The target was an HTH hxlR-type domain-containing protein from unclassified Theionarchaea, possibly a single domain of it, and the starting design was a helical minibinder of 77 residues.

Target sequence: MEDTQEKEPLKILFSKGTKEMLAFTVEKGAVRHKDLLQFGNPHLVNGRLQYLYSHGLLQHHFVKDDARREWYEPTEKGRKVLTCMLYLEEVVVRDFAGPCHVLAGDR

Starting design: SSSSSRSVRRAAEAFERLANLMPDPEESGRAMYEELKSEEMAERLREAGMTEENIRRKHRMMELVYEEYLRRRRRRQ

Modelled complex:
Amino acid sequence: MEDTQEKEPLKILFSKGTKEMLAFTVEKGAVRHKDLLQFGNPHLVNGRLQYLYSHGLLQHHFVKDDARREWYEPTEKGRKVLTCMLYLEEVVVRDFAGPCHVLAGDR
Amino acid sequence: SSSSSRSVRRAAEAFERLANLMPDPEESGRAMYEELKSEEMAERLREAGMTEENIRRKHRMMELVYEEYLRRRRRRQ
Repeated sequence: MEDTQEKEPLKILFSKGTKEMLAFTVEKGAVRHKDLLQFGNPHLVNGRLQYLYSHGLLQHHFVKDDARREWYEPTEKGRKVLTCMLYLEEVVVRDFAGPCHVLAGDR
Repeated sequence: SSSSSRSVRRAAEAFERLANLMPDPEESGRAMYEELKSEEMAERLREAGMTEENIRRKHRMMELVYEEYLRRRRRRQ
């Protein structure tokens, strides 16, 4: 019942910050919560992280030794999702911009 | 116009792969389409320097992509 009314899970995937956080995590291989605050306030970042790890795009880790240390790593699914998102955006955006006009002189 | 058809097919494949990663691929595809055409996404494109005309072209491209995605999904049944 909830799935028909709740478009939020997929809306979050394309919402501001999500792609950037996922891409950054894939680039770095492992990130901490504080490393992601460049993409939004703590409330936004927490929500995006919850979405990403609950859907299997990131893997959540923590170590009891420090009690405060936790980090995130990308999953194989997360890498595939990122690749598809980037491909979709590049194909659609590039087509609109690429053949715009060569007569504009580009300079 | 017709020069866009290979881009449409490729984008529809990416769209389909994203939708299939979710529990309800058909609903997920519709939600993604609505989000990619949303005013929020349009605002992001303006921040990236796109003109209103280019945004309208992107929306027309997304319509073609979604139609191709639906066509592919129906043929799998």

All structures here were computed, and every change in binding reflects how a prediction model rated the interface, with nothing measured.

The binder's first helix lay along the target's helical stretch from Lys77 to Val91, with its Leu18 against the target's Val81, Cys84 and Met85. The second helix covered the target's Lys7, Leu10, Lys11 and Phe14. From the third, Arg44 hydrogen-bonded to the backbone of that same Phe14, while the fourth helix rested on the target's Val92.

## Candidate 1: position 10

The binder's Arg10, which lay against the target's Tyr87, was mutated to Glu. The candidate was expected to bind about as well as the start, and the mutation was set aside. Glu10 kept the packing and added a hydrogen bond to Tyr87, but the binder's Leu18 lost the target's Met85, so gains and losses may have cancelled.

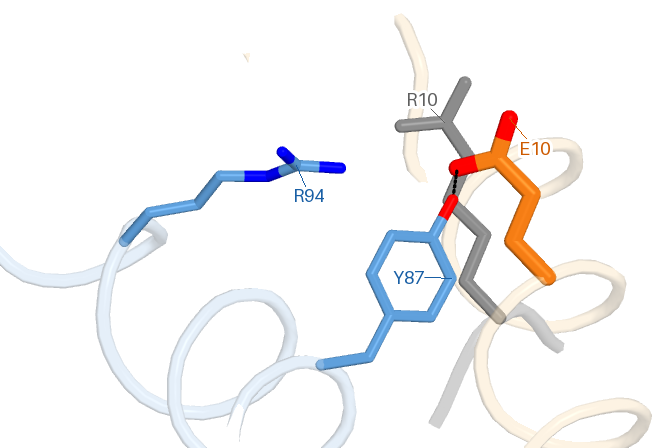
Arg10 to Glu near the target's Tyr87 and Arg94, with the old side chain gray, the new one orange and target residues blue. Only one of the repeated predictions is pictured each time, with dashes for its possible hydrogen bonds; only those that persist from model to model count as bonds in the text.

## Candidate 2: position 22

Met22, in the loop after the binder's first helix, touched the target's Leu10 and was changed to Phe. This was expected to be a stronger binder and became the working design. Phe22 kept Leu10 and also reached the target's Pro9 and His55, probably because a broad, rigid ring covered this largely nonpolar patch better than a flexible chain.

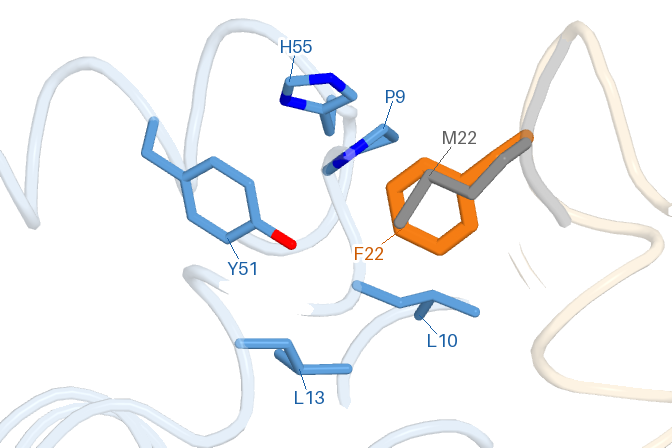
Met22 to Phe among the target's Pro9, Leu10 and His55.

## Candidate 3: positions 11 and 44

Ala11 to Arg came with Arg44 to Leu. In the working design, Ala11 grazed the target's Leu88, and Arg44 its Phe14 and Lys16. A far weaker binder was expected, and both were dropped. The model could not place this candidate reliably. Arg may have crowded a tight nonpolar site, and a Leu side chain cannot hydrogen-bond, but neither explanation was tested alone.

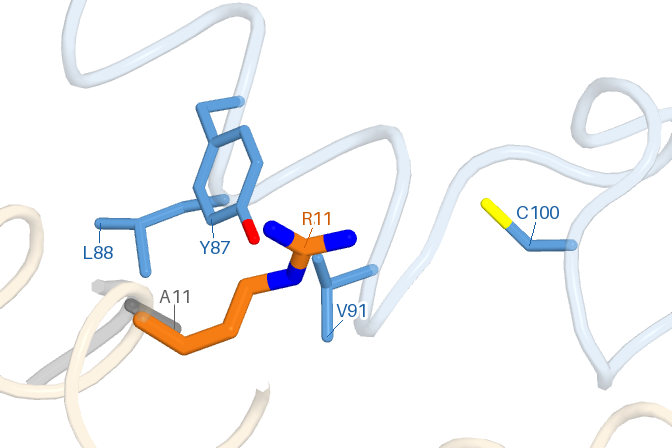
Ala11 to Arg, overlaid on the earlier pose near the target's Tyr87, Leu88 and Val91.

## Candidate 4: positions 17 and 27

The binder's Arg17 went to Met and Glu27 to Lys; they had only brushed the target's Cys84 and Glu8, respectively. Expected binding was essentially unchanged, so neither was kept. Met17 settled against Cys84, while Lys27 found no lasting partner despite the acidic Glu8 nearby. Both positions seemed peripheral.

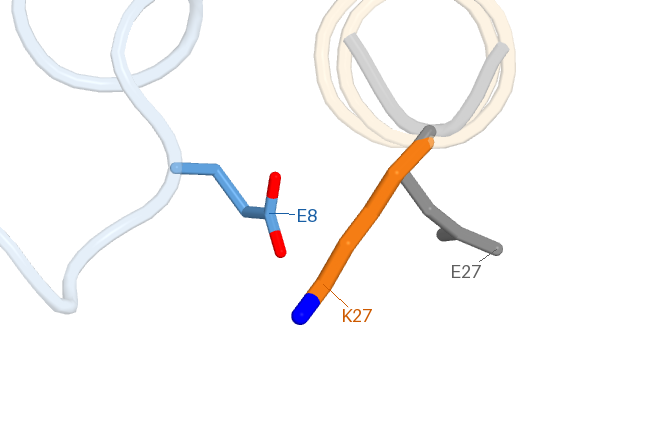
Glu27 to Lys near the target's Glu8.

## Candidate 5: position 50

Met50, a binder loop residue with no consistent target contact, was mutated to Arg. The candidate was expected to be neither stronger nor weaker, and was left behind. Arg50 also stayed clear of the target, and a new hydrogen bond from the binder's Arg10 to the target's Tyr87 brought no evident benefit.

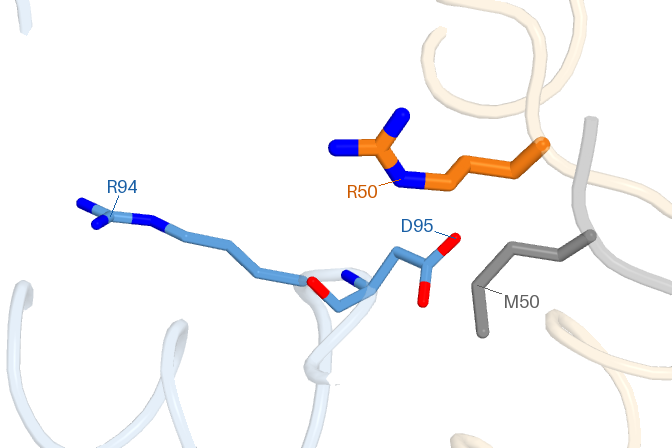
Met50 to Arg, with the target's Arg94 and Asp95.

## Candidate 6: positions 44 and 50

Arg44, in light contact with the target's Phe14 and Lys16, became Tyr, and the unengaged Met50 became Pro. The pair was expected to make a weaker binder and was discarded. Tyr44 hydrogen-bonded to the target's Arg94 instead, and Pro50 found no steady contact. Either leaving the Phe14 region or stiffening the loop could have been costly.

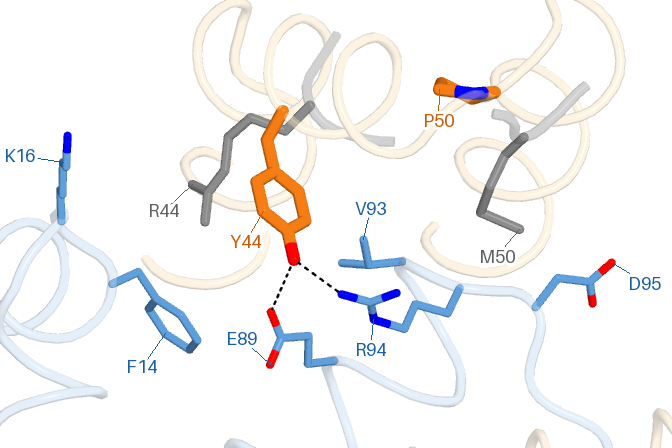
Arg44 to Tyr and Met50 to Pro, with the target's Phe14, Lys16 and Arg94.

## Candidate 7: positions 3 and 31

Ser3 to Pro altered the binder's unengaged N-terminal tail, and Ala31 to Gln replaced a second-helix residue resting on the target's Glu8. The result was expected to be a much stronger binder, and both mutations entered the working design. Gln31 hydrogen-bonded to the backbone of the target's Lys7 and Leu10 while packing against Glu8 and Leu10; Pro3 only skimmed the target's Asp95. An amide able to reach exposed backbone was the likelier contributor, although the mutations were not separated.

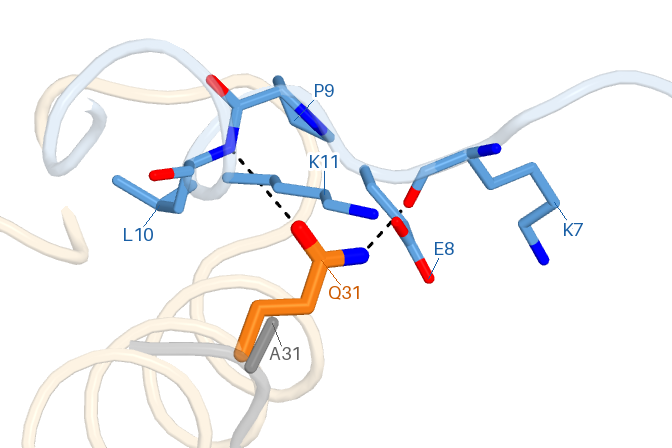
Ala31 to Gln beside the target's Lys7, Glu8 and Leu10.

## Candidate 8: position 22

The binder's Phe22, now nestled against the target's Leu10, Leu13 and His55, was changed to His. This candidate was expected to bind far more weakly, so Phe stayed. His22 made hydrogen bonds to the target's Tyr51 and His55 but lost Leu13, and the binder's Leu21 let go of the target's Lys77. Burying a polar ring probably cost more than the new bonds returned.

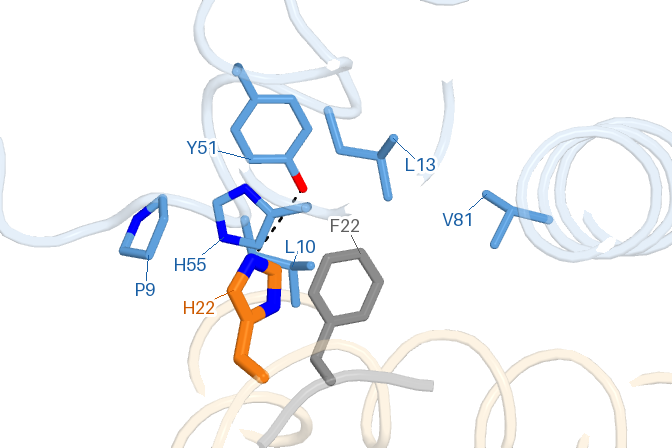
Phe22 to His among the target's Leu10, Leu13, Tyr51 and His55.

## Candidate 9: position 31

Gln31, the binder's link to the backbone of the target's Lys7 and Leu10, was mutated to Lys. A weaker binder was expected, and Gln was retained. Lys31 lost those hydrogen bonds and hardly met the target's Glu8 and Leu10. This single mutation suggested that the amide mattered, and that a charge complementary to Glu8 was no substitute.

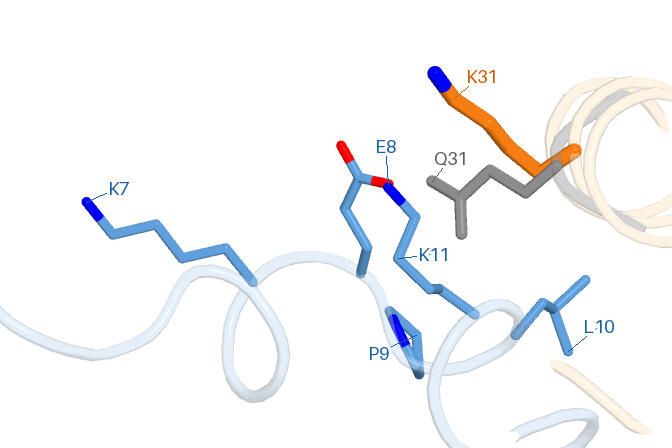
Gln31 to Lys near the target's Lys7, Glu8 and Leu10.

## Candidate 10: positions 3 and 57

Pro3, just touching the target's Asp95, went to Tyr, and fourth-helix Arg57, lying on the target's Phe96, went to Ile. The candidate was expected to be a weaker binder and was not carried forward. Tyr3 had no stable partner, while Ile57 still met Phe96. These small contact changes did not clearly explain the decline.

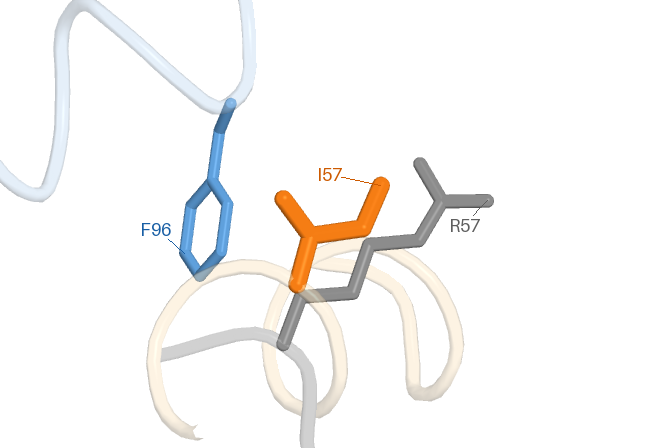
Arg57 to Ile beside the target's Phe96.

## Candidate 11: position 44

In the working design, Arg44 hydrogen-bonded to the backbone of the target's Phe14 and leaned on its Lys16. Changing Arg44 to His gave what was expected to be a weaker binder, so Arg remained. His44 kept Lys16 but lost the backbone bond, plausibly because its short, rigid side chain could not reach at a suitable angle.

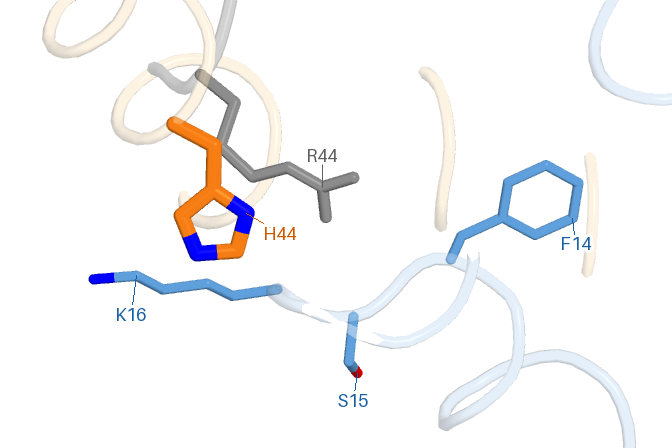
Arg44 to His near the target's Phe14, Ser15 and Lys16.

## Candidate 12: positions 31 and 35

Gln31 to Phe was paired with Glu35 to Asp. Gln31 had held the target's backbone at Lys7 and Leu10; Glu35 had packed against the target's Lys11 and Phe14, close to the like-charged Glu8. Expected binding was much weaker, and both were rejected. No dependable bound structure emerged. Phe cannot replace the amide's hydrogen bonds and Asp is shorter than Glu, so either may have undermined the second helix's hold.

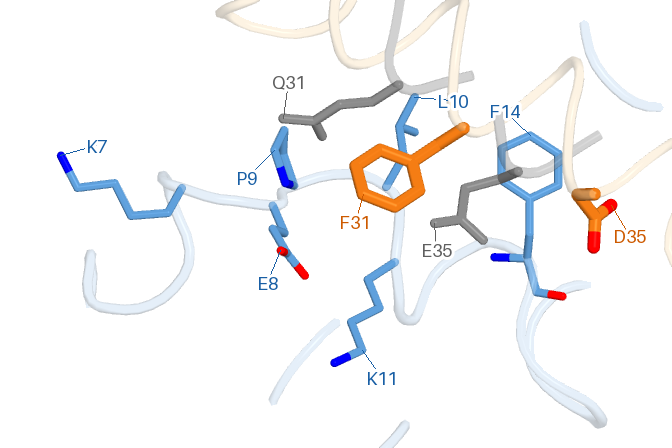
Gln31 to Phe and Glu35 to Asp, with the target's Lys7, Glu8, Leu10, Lys11 and Phe14.

## Candidate 13: positions 11 and 18

In the binder's first helix, Ala11, against the target's Val91, became Ile, and Leu18, against its Val81 and Cys84, became Met. This was expected to be a far weaker binder, and the working design stood. Ile11 only grazed the target's Tyr87 and Leu88, while Met18 traded Val81 for the target's Phe14 and Met85. Contacts shifted in the binder's third helix too, suggesting that one or both mutations had unseated the fit.

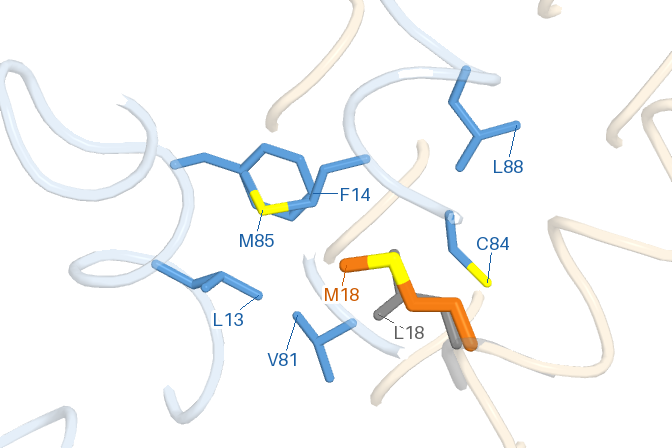
Leu18 to Met among the target's Phe14, Val81, Cys84 and Met85.

## Candidate 14: positions 32 and 44

Met32, covering the target's Leu10 and Phe14, was mutated to Ile, and Arg44, bonded to the Phe14 backbone, to Gln. Together they were expected to make a stronger binder, which became the working design. Both new residues preserved the old contacts, and the binder's Glu47 gained a salt bridge with the target's Lys16. Gln44 may have helped by keeping the hydrogen bond while removing a positive charge beside Lys16, though Ile32 could also have contributed.

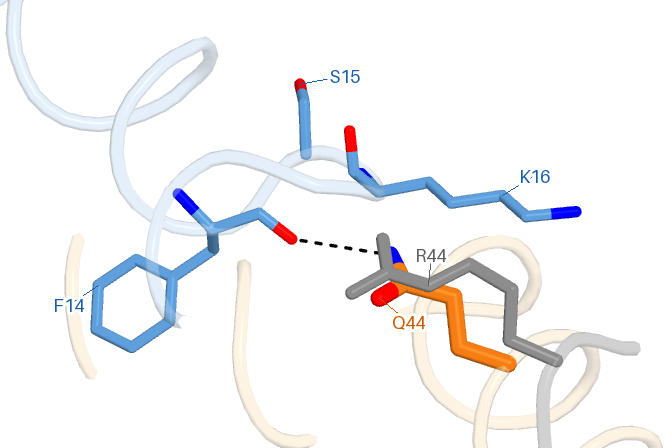
Arg44 to Gln near the target's Phe14, Ser15 and Lys16.

## Candidate 15: positions 18 and 57

Leu18 to Ile changed the residue on the target's Val81 and Cys84, and Arg57 to Trp the one on its Phe96. A much weaker binder was expected, and neither was adopted. Trp57 stayed on Phe96, but Ile18 exchanged Val81 for the target's Met85, and the binder's Phe22 also lost Val81. Ile branches closer to the backbone than Leu and may have fitted poorly, though Trp57 could not be ruled out.

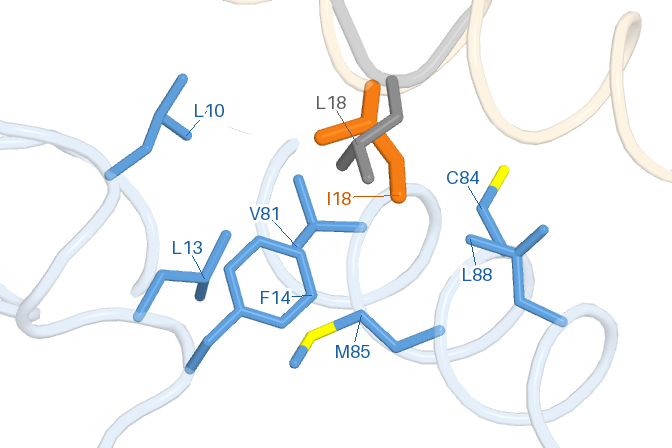
Leu18 to Ile among the target's Val81, Cys84 and Met85.

## Candidate 16: positions 10 and 50

Arg10, against the target's Tyr87, was again changed to Glu, this time with Met50, which skimmed the target's Val93, changed to Trp. The candidate was expected to be a stronger binder, and both were kept. Glu10 formed a salt bridge with the target's Arg94, Trp50 lay on its Val93 and Phe96, and the binder's Ser4 and Ser7 hydrogen-bonded to its Asp95. Glu10 alone had made little difference earlier, which pointed toward Trp50 or the combination, but the background had since changed.

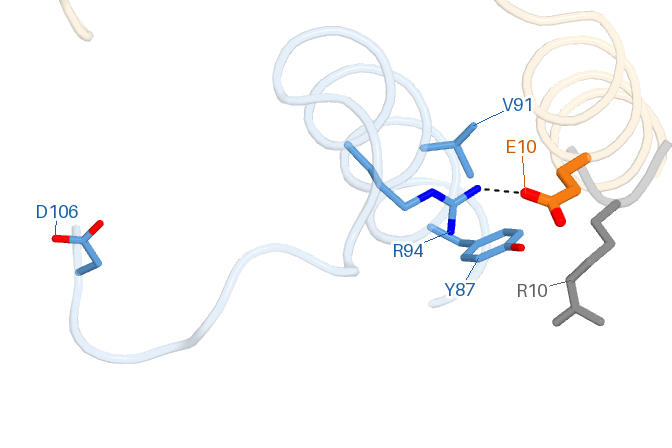
Arg10 to Glu near the target's Tyr87 and Arg94.

## The final design

Candidate 16 was the best overall, with a confidently modelled interface, and was expected to be a far stronger binder than the start. It carried Ser3 to Pro, Arg10 to Glu, Met22 to Phe, Ala31 to Gln, Met32 to Ile, Arg44 to Gln and Met50 to Trp.

Final sequence: SSPSSRSVREAAEAFERLANLFPDPEESGRQIYEELKSEEMAEQLREAGWTEENIRRKHRMMELVYEEYLRRRRRRQ

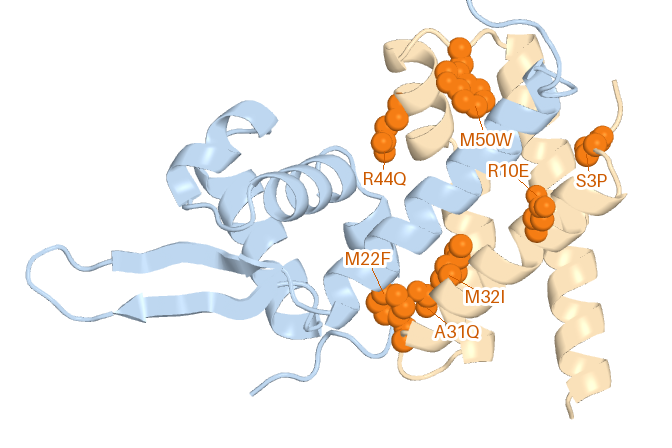
The final complex, with the target pale blue, the binder pale orange and side chains that differ from the start as orange spheres.

The predictions favored a nonpolar core: binder Phe22 against the target's Leu10 and Leu13, Leu18 against its Val81, Cys84 and Met85, Ile32 over its Phe14, and a small Ala11 beside its Val91. Around this they favored Gln at binder positions 31 and 44, reaching the target's backbone at Lys7, Leu10 and Phe14. At the edge, an aromatic at 50 and an acid at 10 together suited the target's Val93, Phe96 and Arg94.

They disfavored His at 22, even with added hydrogen bonds, and side chains at 31 or 44 that gave up the backbone bonds. Enlarging Ala11 or reshaping Leu18 also looked risky, although those mutations were only tried alongside others.